# Substitutions in a nanobody against a Paenibacillus TfoX/Sxy family protein

Target, a TfoX/Sxy family protein from Paenibacillus sp.: MIGANGKRIRNMGDVGARWLASVGITTLEELAAVGSVEAYWRIREKHDGVNIVALYAMEGALLDMHWNELPPEVKDALHEQVGYRPKTKRTKVGSRPDGTSRM

Starting nanobody (VHH): QVKLQESGGGLVQPGGSLRLSCASSVPISSFSWMGWYRQAPGKQRELVAGISRGGFTYYADSVKGRFTISRDDAKNTVFLQMNSLTTEDTAVYYCNAYDKRRGEEEDYWGQGTQVTVSS

Folding the sequences together gives this model.
């Protein structure tokens, strides 16, 4: 549980806070300086059981959004940066926007 | 009915700049996310930049340091300042407003504005 003014990093529970502390990240400002993708790799190098939701949690914290409310395209961009491959492609592959289209 | 209207696209030489605007018919504070996306011919649409309700930003690696997203809640408008443009930035740019709360999604898109970078 961390924060210079008593605030914890959003989306991170006690386990996530310990993961981040183990790599020198204890404040949102420190997380922002490192970035979610680099922080994700650092904690995975030290800990078992770090899954993709930890990455969403950290990016959500940086955006001040709940991790489950991230736009799908943000999650897709994060997946690309870390080489994550979901088992099934999204249903609108190749669709062109006409004001309503999503992937 | 939510409407998003992009403007500011056009033809520009490499190294030039453009500023895109996205005007919303409703307060942009009603969305948790506003974003700029682009689609070049023969490519899939990609996220370029986004801004949360609180003003926190995301940038694709390909545009970091060159593009700046900003919001003006009083004008219900989101901007994308694009500097140091290259031919690889040529695309249709789309504005998006997104919100998801406990399983309900609101997802609105503009009709797009063409940006062409050509010598």
């Amino acid at each position: 549980m961390i924060g210079a003014n008593g605030k914890r990093i959003r989306n991170m529970g006690d386990v996530g806070a310990r993961w981040l502390a183990s790599v020198g990240i204890t404040t949102l400002e420190e997380l922002a300086a490192v970035g979610s993708v680099e922080a994700y790799w650092r904690i995975r190098e030290k800990h078992d059981g770090v899954n993709i939701v930890a990455l969403y949690a950290m990016e959500g914290a940086l955006l001040d959004m709940h991790w489950n409310e991230l736009p799908p395209e943000v999650k897709d961009a994060l997946h690309e940066q870390v080489g994550y491959r979901p088992k099934t492609k999204r249903t609108k592959v190749g669709s062109r926007p006409d004001g309503t289209s999503r992937m | 009915q939510v409407k998003l209207q992009e403007s500011g696209g056009g033809l520009v030489q490499p190294g030039g700049s453009l500023r895109l605007s996205c005007a919303s018919s409703v307060p942009i504070s009603s969305f948790s996310w506003m974003g700029w996306y682009r689609q070049a011919p023969g490519k899939q649409r990609e996220l370029v930049a986004g801004i949360s309700r609180g003003g926190f930003t995301y940038y694709a690696d390909s545009v970091k340091g060159r593009f700046t997203i900003s919001r003006d809640d009083a004008k219900n408008t989101v901007f994308l300042q694009m500097n140091s443009l290259t031919t690889e930035d040529t695309a249709v740019y789309y504005c998006n407003a997104y919100d998801k709360r406990r399983g309900e999604e609101e997802d609105y898109w503009g009709q797009g504005t063409q940006v062409t970078v050509s010598s």

The site is a largely helical patch of the target, with hydrophobic Leu63, Met65, Pro71, Pro72 and Val74 near acidic Asp64, Glu69 and Glu73. The binder meets it with Trp33 in CDR1, Ser52, Phe56 and Tyr58 in CDR2, Tyr98 in CDR3, and several framework residues. Numbering is sequential along each chain.

All structures and outcomes here come from computation, not experiment. Each variant is compared with the parent sequence, the best design up to that point.

## 1. Positions 32, 52, 57 and 107

Does changing serine 32 to arginine, serine 52 to aspartate, threonine 57 to leucine and aspartate 107 to serine reduce affinity?

Prediction: Yes, sharply. No reliable binding mode emerges. In the parent, the binder's Ser52 hydrogen-bonds to the backbone of target Leu63 and rests against Met65. A charge may be unwelcome there, but any of the four substitutions could be responsible.

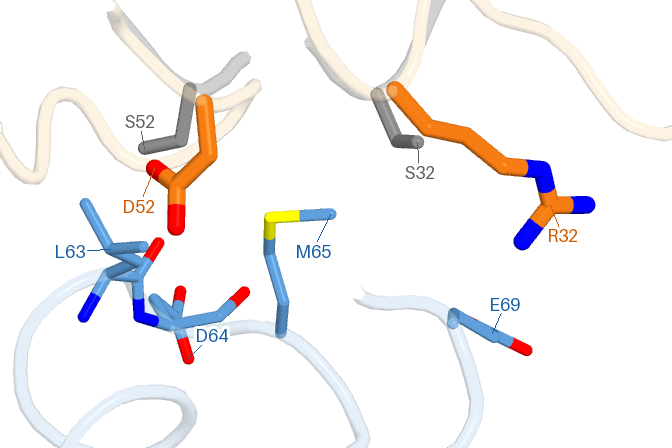
Serine 52 to aspartate and serine 32 to arginine, laid onto the parent's pose near target Leu63, Asp64, Met65 and Glu69, with old side chains gray, new ones orange and target residues blue. Throughout, dashed lines are the polar contacts of just the one model drawn; the text goes by what most predictions agree on, which may be fewer bonds.

## 2. Position 107

Would changing aspartate 107 to tyrosine make a stronger or a weaker candidate?

Prediction: Much weaker, it seems. The complex cannot be modelled with confidence. This CDR3 aspartate has no steady target contact in the parent, so the contacts do not explain the loss.

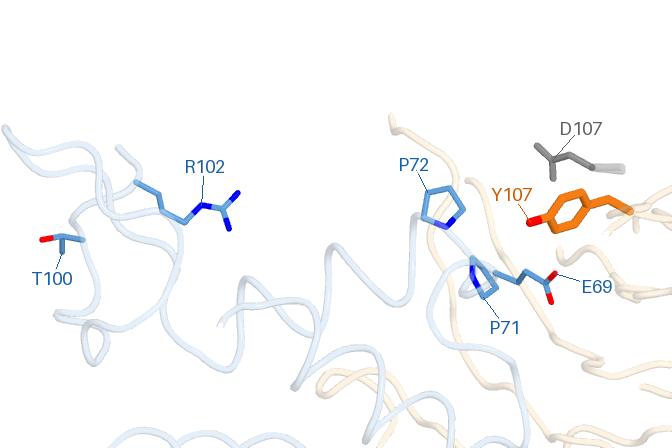
Aspartate 107 to tyrosine, with target Glu69, Pro71, Pro72, Thr100 and Arg102.

## 3. Positions 32 and 58

How does the variant with serine 32 to phenylalanine and tyrosine 58 to asparagine fare?

Prediction: It fares far worse, with no dependable pose. The binder's Tyr58 lies against target Glu59 and hydrogen-bonds to Gln81, which a short asparagine may not reach. Phenylalanine also adds bulk where Ser32 only grazes target Met65. The two effects cannot be separated.

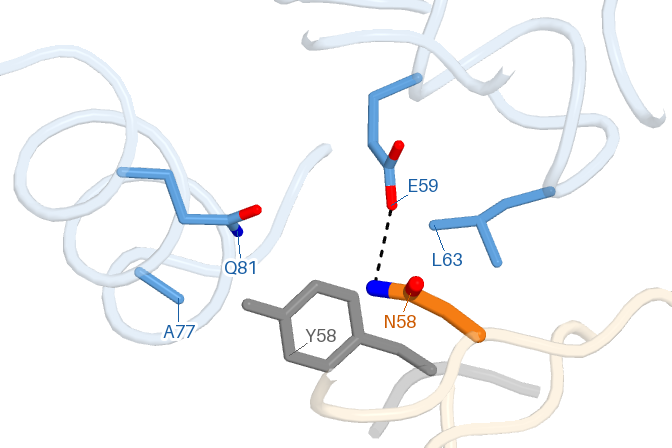
Tyrosine 58 to asparagine, with target Glu59, Leu63, Ala77 and Gln81.

## 4. Positions 57 and 58

What does changing threonine 57 to alanine and tyrosine 58 to tryptophan do to affinity?

Prediction: It raises it. Binder position 58 trades target Glu59 and Gln81 for packing on Ala77, while position 57 still just brushes Leu63. Framework Tyr37 gains a hydrogen bond to target Glu73, although the binder's Trp33 and Leu47 lose target Leu63 and Val74, respectively. The broad indole may suit this nonpolar surface, but neither substitution is tested alone. Both enter the parent sequence.

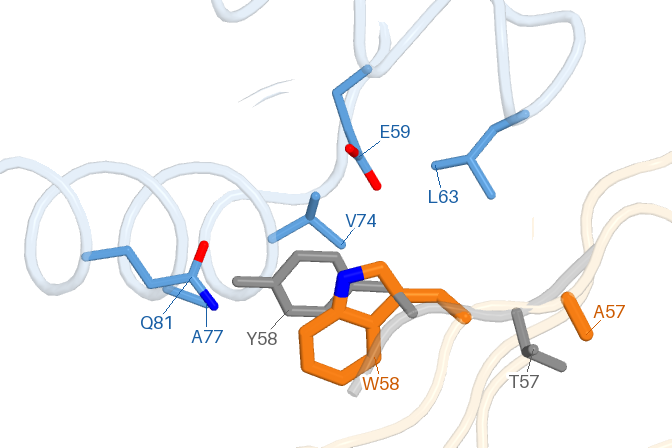
Tyrosine 58 to tryptophan and threonine 57 to alanine, with target Glu59, Leu63, Val74, Ala77 and Gln81.

## 5. Positions 56, 96, 98 and 105

How do phenylalanine 56 to tyrosine, asparagine 96 to aspartate, tyrosine 98 to phenylalanine and glutamate 105 to aspartate alter the interaction?

Prediction: It is greatly diminished, and the binder's placement becomes uncertain. In the parent, Phe56 covers target Leu63 and Asp64, Tyr98 covers target Pro71 and Pro72, and the other two make no steady contact. Each substitution looks modest, and none can be singled out.

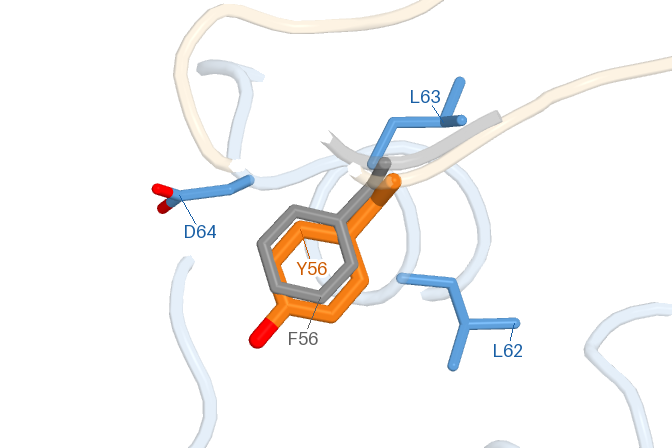
Phenylalanine 56 to tyrosine, with target Leu62, Leu63 and Asp64.

## 6. Position 33

Does changing tryptophan 33 to isoleucine reduce affinity?

Prediction: Yes, severely. No trustworthy pose remains. The binder's Trp33 spans target Met65, Pro71 and Val74. Isoleucine is also hydrophobic, but its short, branched side chain probably cannot replace a flat ring across that patch.

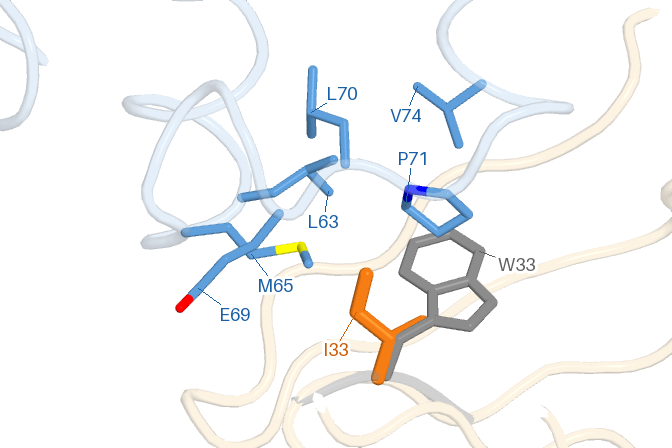
Tryptophan 33 to isoleucine, laid onto the parent's pose, with target Leu63, Met65, Glu69, Leu70, Pro71 and Val74.

## 7. Position 105

Would changing glutamate 105 to aspartate give a stronger or a weaker candidate?

Prediction: Weaker, it seems. Neither side chain at this CDR3 position touches the target steadily, and the binder's Trp58 even gains target Val74. The contacts leave the decline unexplained.

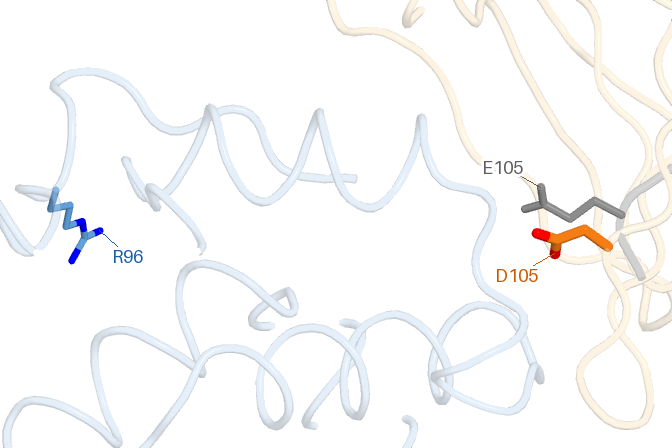
Glutamate 105 to aspartate, with target Arg96.

## 8. Position 52

How does the serine 52 to phenylalanine variant compare with the parent sequence?

Prediction: It fares far worse and finds no convincing pose. Phenylalanine cannot make serine's side-chain hydrogen bond to the backbone of target Leu63, and probably crowds Met65. Together with the earlier aspartate variant, this suggests a need for a small, neutral hydrogen-bond donor.

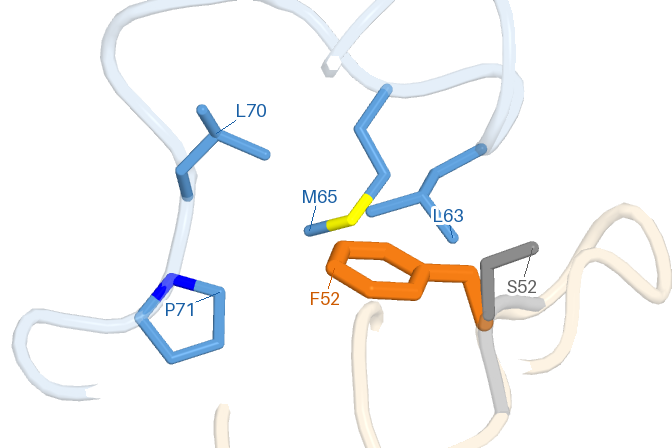
Serine 52 to phenylalanine, laid onto the parent's pose, with target Leu63, Met65, Leu70 and Pro71.

## 9. Positions 33 and 101

What does changing tryptophan 33 to phenylalanine and arginine 101 to proline do to affinity?

Prediction: Nothing meaningful; affinity holds steady. The binder's Phe33 keeps target Met65 and Pro71, and its Trp58 takes over Val74. Binder Tyr98 gains target Leu70, and Lys100 hydrogen-bonds to the backbone of target Asn68. Position 101 makes no steady contact either way. A smaller ring appears adequate, but the parent is retained.

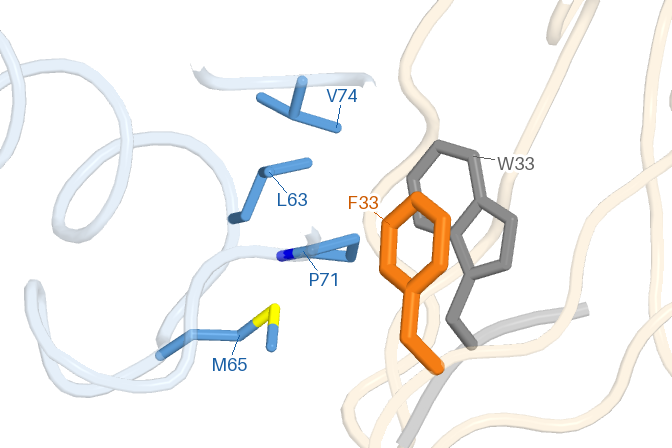
Tryptophan 33 to phenylalanine, with target Leu63, Met65, Pro71 and Val74.

## 10. Position 107

How does aspartate 107 to leucine alter the interaction?

Prediction: It is greatly diminished. In the current parent, the binder's Asp107 forms salt bridges with target Arg96 and Arg102. Leucine loses both and finds no steady replacement, a loss that new packing of binder Tyr98 on target Glu69 apparently cannot offset.

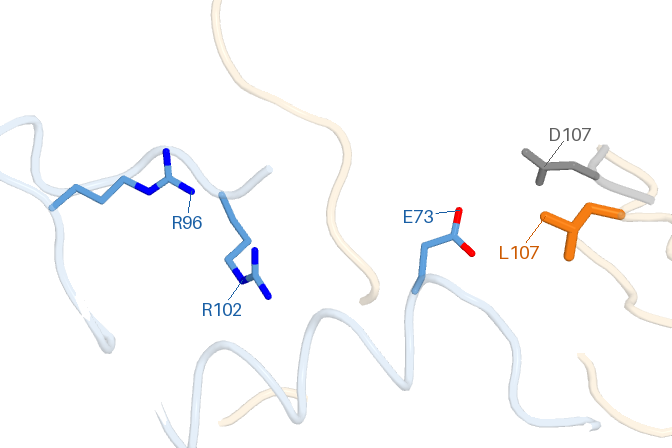
Aspartate 107 to leucine, with target Glu73, Arg96 and Arg102.

## 11. Position 107

Does changing aspartate 107 to glutamate reduce affinity?

Prediction: Yes, it does. The charge is kept, but the pose shifts and the longer side chain leaves the target's arginines to lie near its Glu73. Repulsion there may outweigh the regained packing of binder Trp33 and Leu47 on target Leu63 and Val74.

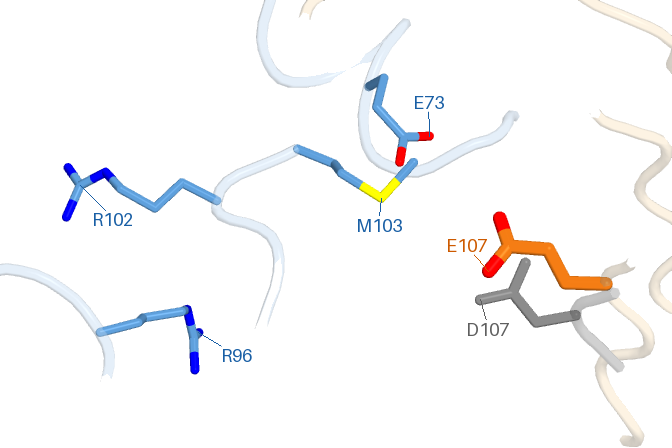
Aspartate 107 to glutamate, with target Glu73, Arg96, Arg102 and Met103.

## 12. Position 32

Would changing serine 32 to aspartate make a stronger or a weaker candidate?

Prediction: Much weaker, it seems. The binder's Ser32 only skims target Met65 and Glu69, and aspartate puts a like charge beside that glutamate, a likely source of repulsion. The pose moves, with binder Tyr98 losing target Pro72 while Trp58 gains target Val74.

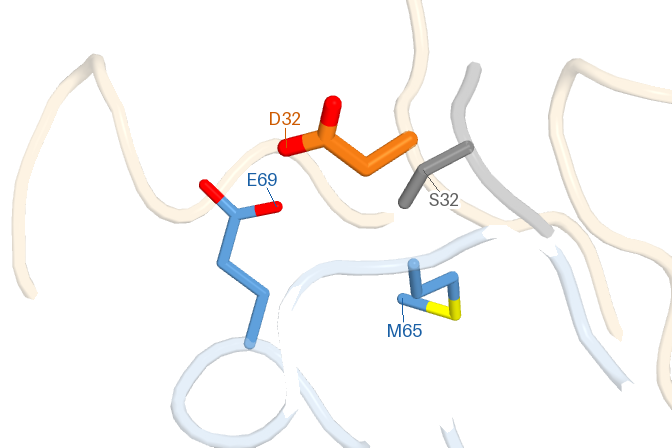
Serine 32 to aspartate, with target Met65 and Glu69.

## 13. Position 100

How does the lysine 100 to histidine variant fare?

Prediction: It fares far worse. Histidine removes a like-charge pairing with target Lys75 and packs against Glu69, but the binder shifts. Its Tyr98 loses both target Pro71 and Pro72, which probably costs more than is gained here or from Trp58 reaching target Val74.

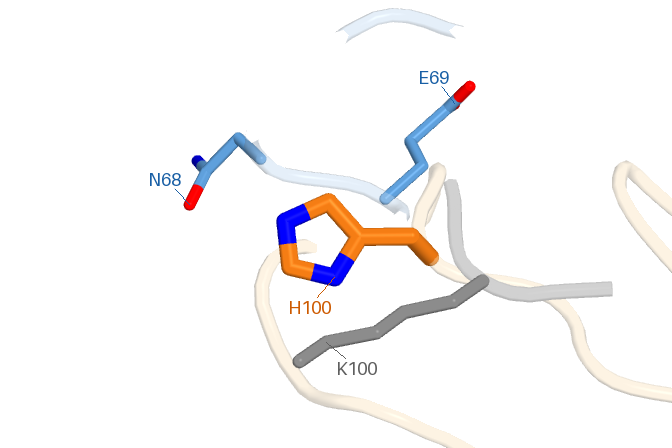
Lysine 100 to histidine, with target Asn68 and Glu69.

## 14. Positions 33 and 107

What does changing tryptophan 33 to methionine and aspartate 107 to glutamine do to affinity?

Prediction: It lowers it steeply, leaving no credible pose. The binder gives up both the ring over target Met65, Pro71 and Val74 and the charge that pairs with target Arg96 and Arg102. Either loss could be enough.

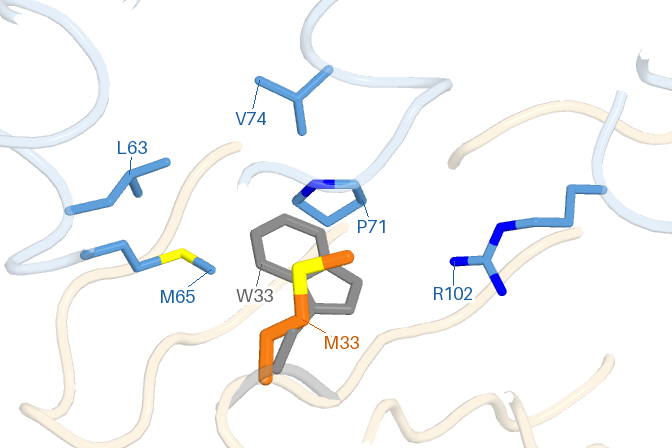
Tryptophan 33 to methionine, laid onto the parent's pose, with target Leu63, Met65, Pro71, Val74 and Arg102.

## 15. Position 56

How does phenylalanine 56 to lysine alter the interaction?

Prediction: It is enhanced. This CDR2 side chain moves from target Leu63 and Asp64 to Leu62 and Leu63, and binder Trp58 also gains target Leu63. No salt bridge appears, so the benefit may come from lysine's flexible hydrocarbon stem, perhaps helped by a positive charge near an acidic surface. Lys56 joins the parent sequence.

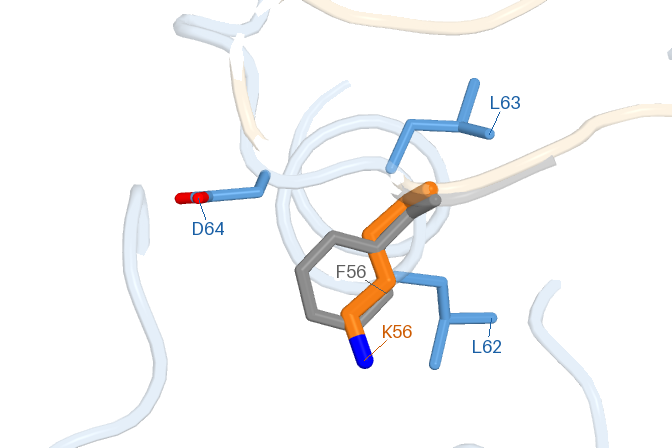
Phenylalanine 56 to lysine, with target Leu62, Leu63 and Asp64.

## 16. Positions 33, 106, 107 and 108

Does changing tryptophan 33 to phenylalanine, glutamate 106 to tyrosine, aspartate 107 to tyrosine and tyrosine 108 to arginine reduce affinity?

Prediction: No, it raises it, and all four are carried forward. The binder's Asp107 by now only grazes target Arg96. In a shifted pose, Tyr107 packs on target Pro72 and Glu73 and hydrogen-bonds to the latter. Binder Phe33 keeps target Met65 and Pro71 but not Val74, Tyr98 gains target Leu70, and Lys100 hydrogen-bonds to the side chain and backbone of target Asn68. Positions 106 and 108 make no steady contact.

No single substitution can take the credit. Tyr107 alone is strongly unfavorable in variant 2, so its value appears to depend on the surrounding sequence.

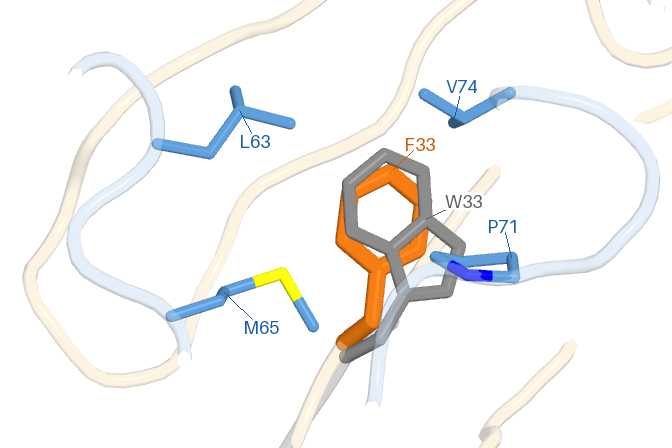
Tryptophan 33 to phenylalanine, with target Leu63, Met65, Pro71 and Val74.

## 17. Positions 32 and 33

Would changing serine 32 to asparagine and phenylalanine 33 to tyrosine give a stronger or a weaker candidate?

Prediction: Much weaker, it seems. Both positions keep their contacts, but binder Trp58 loses target Leu63 and Tyr98 loses target Leu70. The added bulk and polarity may disturb neighboring packing, though the contacts do not show which substitution is responsible.

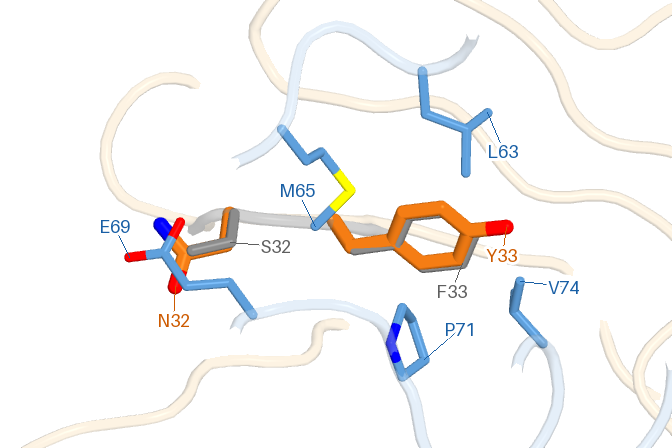
Phenylalanine 33 to tyrosine and serine 32 to asparagine, with target Leu63, Met65, Glu69, Pro71 and Val74.

## 18. Positions 54, 58, 105 and 107

How does the variant with glycine 54 to serine, tryptophan 58 to tyrosine, glutamate 105 to glycine and tyrosine 107 to arginine fare?

Prediction: It fares worse. Binder Ser54 gains a hydrogen bond to target Asp64, Arg107 forms a salt bridge with target Glu73, and binder Phe33 and Leu47 reach target Val74. However, position 58 keeps only glancing contacts, and positions 105 and 107 both leave target Pro72. Binder Tyr98 also loses target Leu70, and Lys100 its bond to the target's Asn68 side chain. The lost packing plausibly outweighs the new polar contacts.

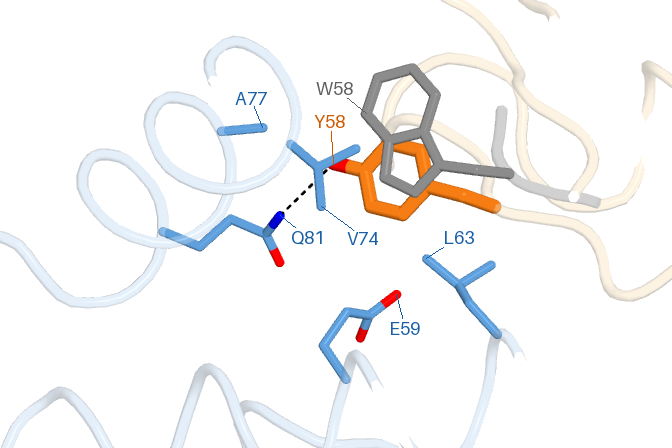
Tryptophan 58 to tyrosine, with target Glu59, Leu63, Val74, Ala77 and Gln81.

## The resulting design

Variant 16 is the best overall, predicted to be far better than the start and to form a confidently modelled interface. It carries Phe33, Lys56, Ala57, Trp58, Tyr106, Tyr107 and Arg108.

Final sequence: QVKLQESGGGLVQPGGSLRLSCASSVPISSFSFMGWYRQAPGKQRELVAGISRGGKAWYADSVKGRFTISRDDAKNTVFLQMNSLTTEDTAVYYCNAYDKRRGEEYYRWGQGTQVTVSS

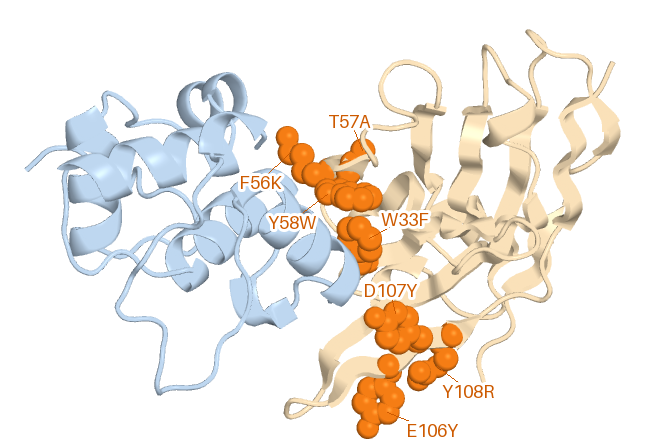
The whole final complex, with the target pale blue, the binder pale orange and side chains that differ from the start as orange spheres.

## What does this target want from a binder?

The predictions favor aromatic rings over the target's hydrophobic patch: phenylalanine or tryptophan at binder position 33 on Met65 and Pro71, Trp58 on Leu63 and Val74, and Tyr98 on Leu70, Pro71 and Pro72. In CDR2, they favor a small Ser52 bonded to the target's Leu63 backbone and Lys56 lying along target Leu62 and Leu63.

Polar contacts complete the modelled interface. Binder Lys100 bonds to target Asn68, while Tyr37 and Tyr107 bond to target Glu73, with Tyr107 favored only alongside its accompanying substitutions. Binder Leu47 and Glu105 add packing on target Glu73 and Pro72, respectively.

The predictions argue against losing the ring at position 33, enlarging Ser32 or Ser52, placing acidic side chains beside target Glu69 or Glu73, and gaining a local contact at the expense of packing on the target's two prolines.